Biochemist: The target is a cyclin-dependent kinase from Rotaria sp. Silwood1: MTRFLLVKSDVYELGEIIGQGAYGCVFKSRNVTTNETVAIKKMSILRTRDGLPPTVIREAALLKRVDKVDNDNLIKLKEVFTEQPSVDRQNIYFIFEYVERDLERYLKMHSPLDINQIRNFTQQLLTAVSVLHNHSIFHRDIKPQNILITNNGILKLADFGLAREYHEHKVFTTVVSYSIFLYVEPTIINSCISSS

The starting design is an 84-residue minibinder: GYEDLLEEVIEEAGKDPNLILFLFAIAILIAELRMLQKKKRNKKLAKEIEKRLEEAEEAFKEYKKKKKSGGDGNPVIPPFLSFF

The predicted pose of the binder on its target:
């Protein structure tokens, strides 16, 4: 019998790992009260410095802003919570809606697509990007794992961990210049790029 | 321009599903370039995006060239996005 990790006062049962990245792991998970399947991104960080790392704070803020936008083509953030498993450790959990298939799996099951389906998915992707641009946010991590497709053919863009807000007059938009670098090392931030 | 490239890649993606990620990458780059041009900001980033789109166009031309020559197996566009 496999024992699953329970988090948030035993509300969520973490299941199999469905993704890994520089920021942490993503688990296919279950809300044990409602029986709803969710995707949980877990980040484990040290507390030896005061406060959360700037990159974590920025991701959470961007996700909350994006979540206020009523749109079908961006993955929805359901909630964020934290736990302190020890004096020097902080866990941060982002709870997202769950979508069963990424693009690669969808194509394996449904290829060949007709040209109208391809145009439709392209339009849905551009709708997602347009919503982000309207809020001065550039998506910086386009991978097959970040493009999800529901059973109803709805494309959802996910994983905004490297997305940054663009500001004309502020150095805080330095990471925005990496929006076309879909692989960005998280340890170096150039604070001056966006003011050019 | 680049919109013509997008239409050509859409048509080829209908024949080769392996091009769909390449198509999405191009579509996003074009949308970001047009947004930067509209706001007339960050000319250095806009030039870098143009350089990547030119590279994508050349890679697609090579893809089509190899496909017509009938080489061993289907030609593959390198993962455009994984080598930035």
């Amino acid at each position: 019998m496999t024992r699953f990790l329970l988090v948030k006062s035993d509300v969520y049962e973490l299941g199999e790992i469905i993704g890994q990245g520089a920021y942490g792991c993503v688990f296919k998970s279950r809300n044990v009260t409602t029986n709803e399947t969710v995707a949980i991104k877990k980040m484990s960080i040290l507390r030896t410095r005061d406060g959360l790392p700037p990159t974590v704070i920025r991701e959470a803020a961007l996700l909350k802003r994006v979540d206020k936008v009523d749109n079908d083509n961006l993955i929805k953030l359901k909630e964020v919570f934290t736990e302190q498993p020890s004096v020097d450790r902080q866990n941060i959990y982002f709870i997202f809606e769950y979508v069963e298939r990424d693009l690669e799996r969808y194509l394996k099951m449904h290829s060949p697509l007709d040209i109208n389906q391809i145009r439709n998915f392209t339009q849905q992707l551009l709708t997602a990007v347009s919503v982000l641009h309207n809020h001065s946010i550039f998506h910086r991590d386009i991978k097959p794992q970040n493009i999800l497709i529901t059973n109803n053919g709805i494309l959802k863009l996910a994983d905004f961990g490297l997305a940054r807000e663009y500001h004309e007059h502020k150095v805080f938009t330095t990471v925005v210049s990496y929006s076309i670098f879909l692989y960005v090392e998280p340890t170096i931030i150039n604070s001056c790029i966006s003011s050019s | 321009g680049y919109e013509d490239l997008l239409e050509e890649v859409i048509e080829e993606a209908g024949k080769d599903p392996n091009l769909i990620l390449f198509l999405f990458a191009i579509a996003i780059l074009i949308a970001e370039l047009r947004m930067l041009q509209k706001k007339k900001r960050n000319k250095k980033l806009a030039k870098e995006i143009e350089k990547r789109l030119e590279e994508a166009e050349e890679a697609f031309k090579e893809y089509k060239k190899k496909k017509k020559s009938g080489g061993d197996g289907n030609p593959v566009i390198p993962p455009f996005l994984s080598f930035f």

Where do they meet?

Structural biologist: On a largely helical, hydrophobic face of the kinase. The binder's second helix lays L21, F24, A27 and I28 against target residues including L103, F121, L125 and L126. From its first helix, I10 meets target I115, and E7 forms a salt bridge with target R119. All structures and outcomes here are computed, with nothing measured in a lab.

Biochemist: What does L21Y do to the binder's affinity?

Structural biologist: It raises the predicted affinity, so this becomes the working design. Leucine rests against target L103 and P144. Tyrosine keeps both and also reaches L107, suggesting that the larger ring covers this hydrophobic patch more fully. The binder shifts, and its P17 leaves target S111.

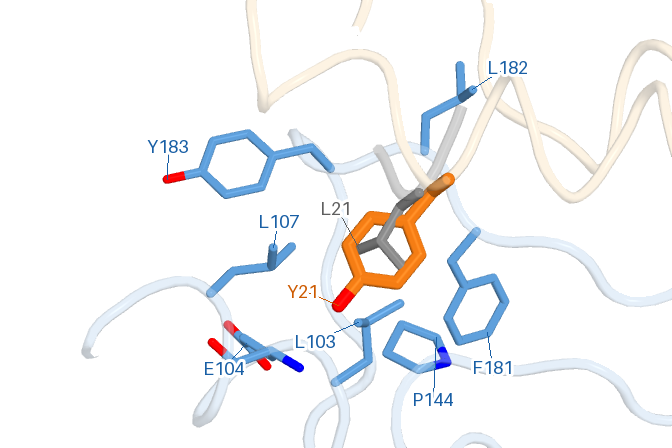
L21Y, with the old side chain gray, the new one orange and target residues, including L103, L107 and P144, blue. Dashes in these pictures mark polar contacts in a single prediction; some don't hold up in repeat predictions, and the text doesn't count them.

Biochemist: Tighter or looser binding after L36A?

Structural biologist: Looser, by prediction, so leucine stays. In the second helix, L36 only grazes target F138, and alanine has no lasting contact. Even that marginal hydrophobic cover may matter, although the binder also moves, returning its P17 to target S111.

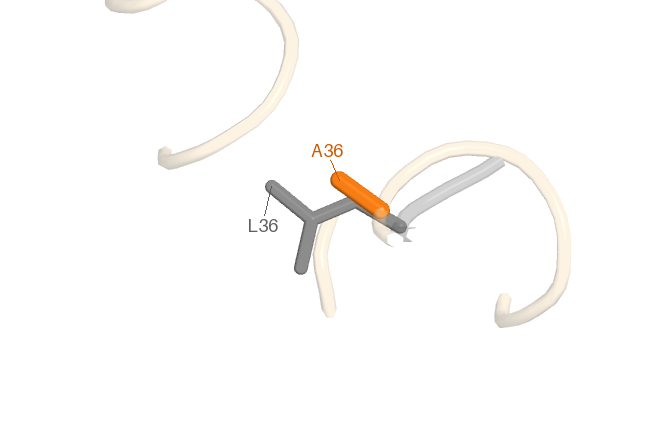
L36A, with no target residue near enough to draw.

Biochemist: Could I77E boost binding?

Structural biologist: No, predicted binding stays level, and the replacement is dropped. Neither side chain at this binder loop position holds on to the target. Binder P17 again regains target S111, with no evident benefit.

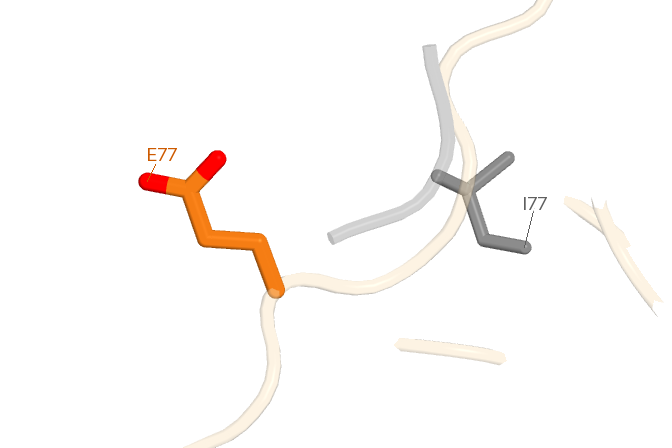
I77E, with no target residue within drawing range.

Biochemist: Would you expect G14A with E55D to destabilise the complex?

Structural biologist: No, the modelled complex is stabilised, and both join the working design. In the first helix, glycine brushes target L113 and I118, whereas alanine sits against I115. Binder position 55, in the third helix, has no steady contact either way, and P17 returns to target S111. Alanine adds a methyl group and generally favors a helix, so it is the plausible contributor, but the two replacements are not separated.

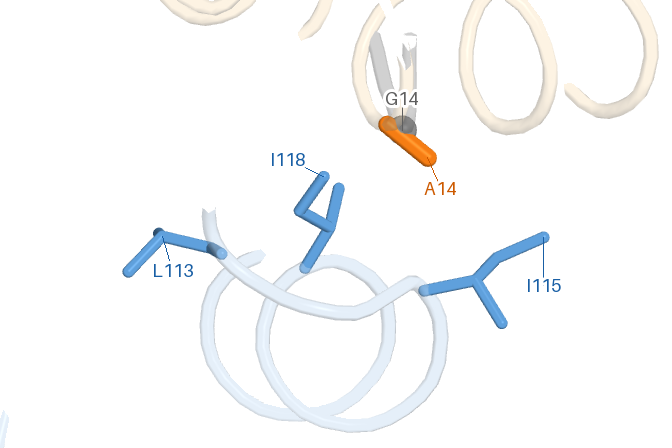
G14A beside target L113, I115 and I118.

Biochemist: What do Y21D and F84V together do to affinity?

Structural biologist: They lower it in the prediction, and neither is kept. Aspartate loses tyrosine's contact with target L107 and only skims L103 and P144. At the binder's tail, F84 lies against target R140, while valine just reaches target F172. A charge facing a hydrophobic patch is probably costly, though the tail may contribute.

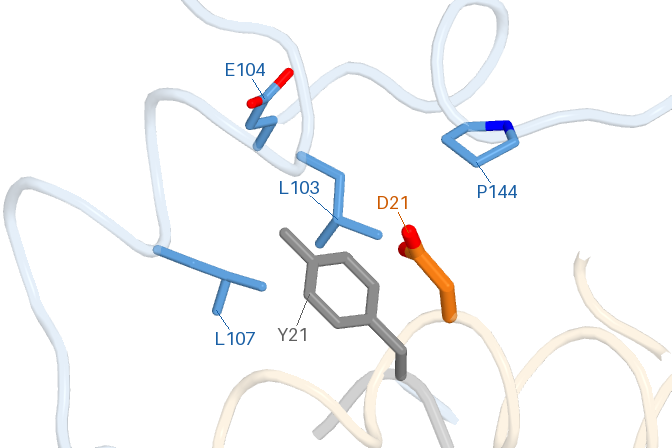
Y21D among target L103, E104, L107 and P144.

Biochemist: Tighter or looser with R41E?

Structural biologist: Neither, really, as modelled, so R41 stays. In this binder loop, neither arginine nor glutamate has a stable partner on the target, which may be why reversing the charge matters so little.

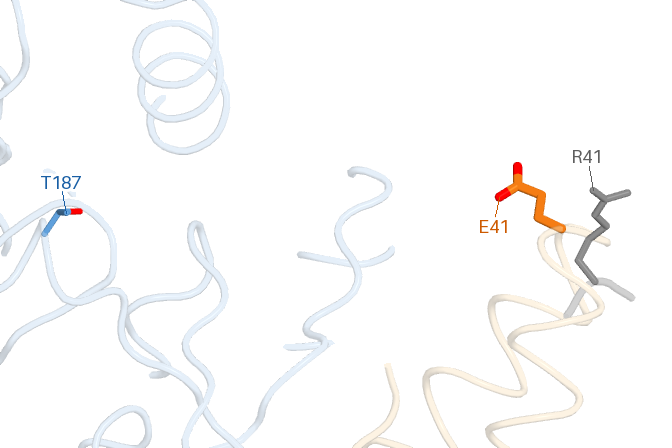
R41E near target T187.

Biochemist: Could R41G with L81K strengthen binding?

Structural biologist: No, binding is expected to stay level, and the working design is unchanged. Binder position 41 remains unengaged, and lysine in the tail loop gives up leucine's faint contact with target K143. That contact appears dispensable.

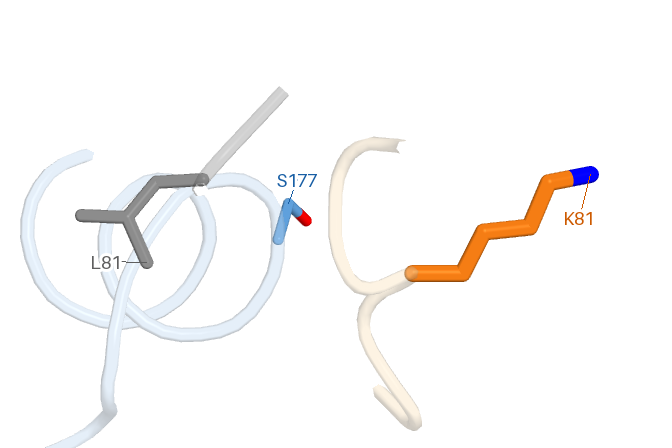
L81K near target S177.

Biochemist: Would F80L with F84Y destabilise the complex?

Structural biologist: No, computed stability stays about the same, and neither is adopted. At binder position 80, leucine settles against target I142, which phenylalanine only brushes. At 84, tyrosine trades packing against target R140 for a glancing contact with F172. The changes may cancel, or both may matter little.

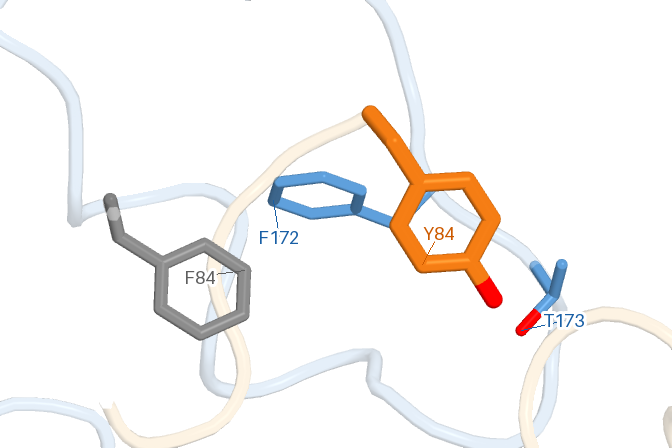
F84Y beside target F172 and T173.

Biochemist: What happens to affinity with I10V and P17M?

Structural biologist: Predicted affinity falls, so both are discarded. Valine retains isoleucine's partners, target I115 and R119. Early in the second helix, methionine exchanges proline's contact with target S111 for P112, L113 and I118. These contacts don't explain the loss. Proline may help set the start of the helix, or the smaller valine may fill its space less well.

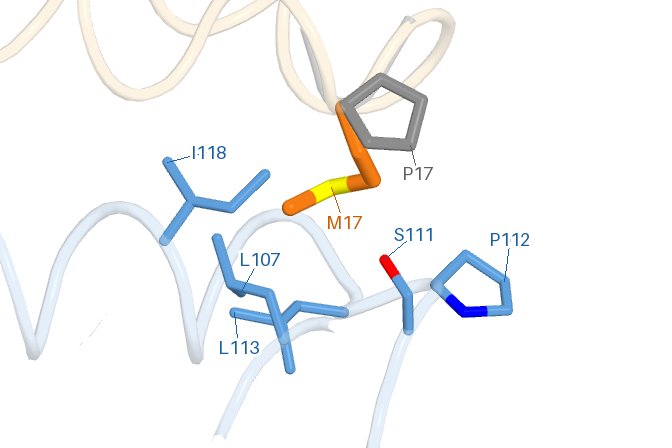
P17M with target S111, P112, L113 and I118.

Biochemist: Tighter or looser after E7V with E32R?

Structural biologist: Looser, the prediction says, and both glutamates stay. Valine loses the salt bridge to target R119. In the second helix, E32 rests on target H133, whereas arginine only skims F138 and S177. Binder P17 also leaves target S111, and binder F24 leaves target L155. Either replacement could be responsible, since both remove an interaction.

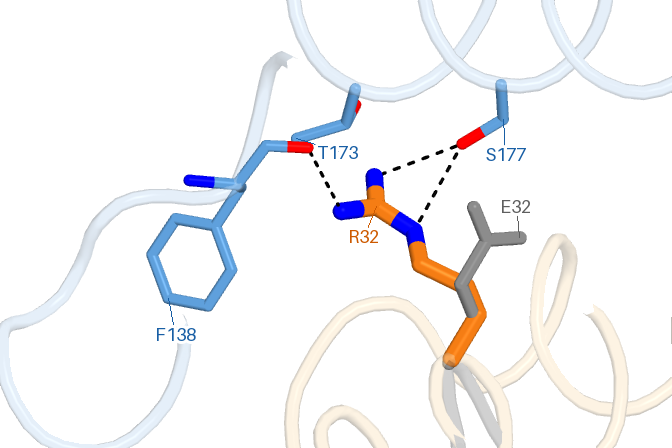
E32R near target F138, T173 and S177.

Biochemist: Could L81Y with F84L boost binding?

Structural biologist: No, modelled binding holds steady, and neither is carried forward. Tyrosine loses the light touch on target K143, while binder position 84 moves from target R140 to I142. Binder M35 also slips off target F138. Losing the R140 contact is again tolerated, which points toward Y21D as the main cost in its earlier pairing with F84V.

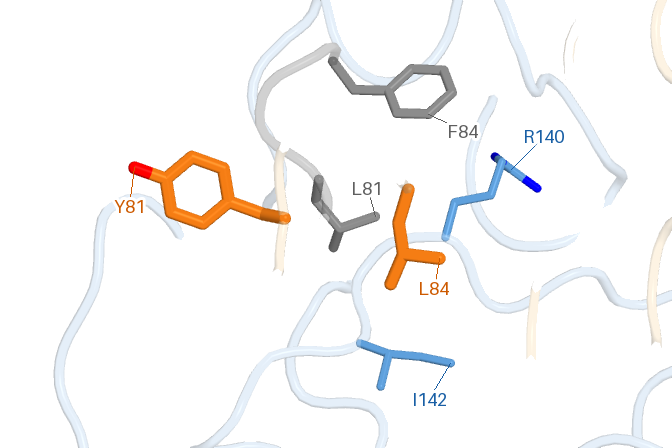
F84L and L81Y with target R140 and I142.

Biochemist: Would you expect F80Y to destabilise the complex?

Structural biologist: No, predicted stability is essentially unchanged, and F80 stays. Tyrosine gives up phenylalanine's slight contact with target I142, another sign that the tail contributes little.

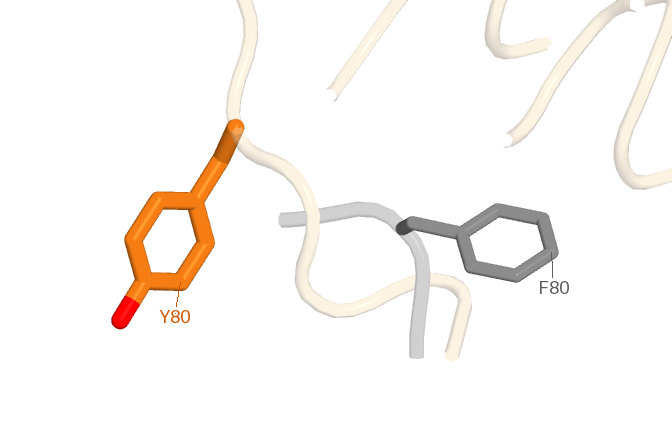
F80Y, with no target residue close enough to show.

Biochemist: What do L23W and R41L do to affinity?

Structural biologist: They lower the computed affinity, so the variant is set aside. In the second helix, L23 grazes target I118 and T122, while tryptophan presses against both and hydrogen-bonds to T122. Binder position 41, previously free, now meets target F172.

As the binder shifts, its I10 gains target I118 and its K38 forms a salt bridge with target E185. However, binder E7, A13 and F24 lose target R119, I118 and L155, respectively. The bulky tryptophan may displace more valuable contacts than it adds, though the leucine could also draw the binder out of place.

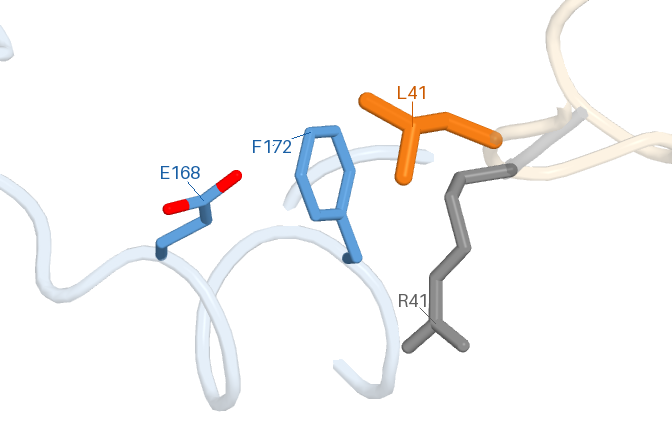
R41L beside target E168 and F172.

Biochemist: Tighter or looser after E32D with R41I?

Structural biologist: Tighter, as predicted, and both enter the working design. Where glutamate simply leans on target H133, aspartate hydrogen-bonds to it and lies against F138. The shorter side chain may place its carboxylate better. Isoleucine, like arginine, makes no steady target contact, so E32D is the likelier cause, although no variant isolates it.

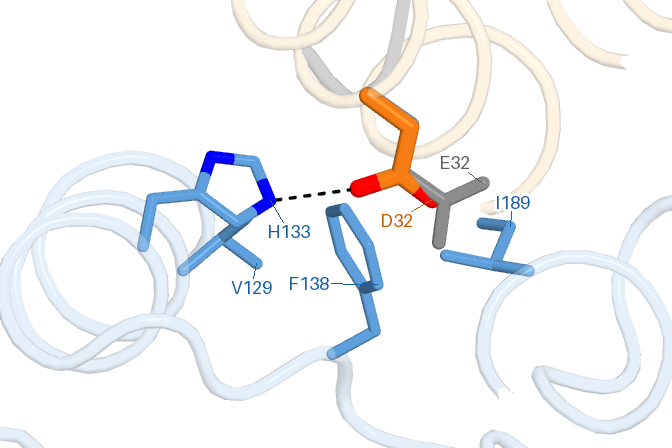
E32D among target V129, H133, F138 and I189.

Biochemist: Could I49F with L81E improve binding?

Structural biologist: No, expected binding stays level, and neither is retained. Binder position 49, in the third helix, engages the target with neither side chain. In the tail, glutamate loses only a faint contact that L81 now makes with target Y178.

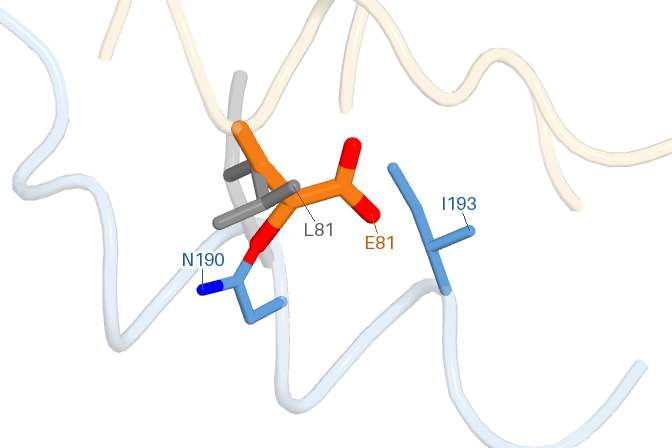
L81E near target N190 and I193.

Biochemist: Which design comes out best overall?

Structural biologist: The one carrying G14A, L21Y, E32D, R41I and E55D. It is predicted to bind far better than the starting design, with a confidently modelled interface. Its sequence is: GYEDLLEEVIEEAAKDPNLIYFLFAIAILIADLRMLQKKKINKKLAKEIEKRLEDAEEAFKEYKKKKKSGGDGNPVIPPFLSFF

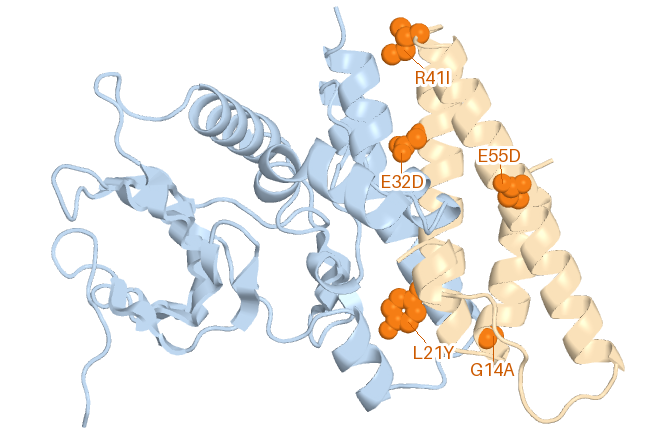
The whole final complex, with the target pale blue, the binder pale orange and side chains that differ from the start as orange spheres.

Biochemist: So what does this target want from a binder?

Structural biologist: The predictions favor a hydrophobic face on the binder's second helix, built from I20, Y21, F24, A27 and I28. F24 sits centrally, against target residues including F121 and L125, though no variant replaces it. The clearest preference is for tyrosine at binder position 21, spanning target L103, L107 and P144. Farther along, they favor a short hydrogen-bonding acid at 32 beside target H133, with hydrophobic M35 and L36 covering target F138.

On the first helix, they favor an acid at 7 to pair with target R119, isoleucine at 10, and small alanines at 13 and 14 against target I118 and I115. The preferences at 7, 10, 14 and 32 rest on paired replacements, so they are less certain.

The predictions argue against trimming binder L36 to alanine. With the same caution about pairs, they also disfavor aspartate at 21, methionine for P17, tryptophan at 23 and arginine at 32. Replacements confined to the tail make little difference, and extra contacts need not help when established ones on the two helices are lost.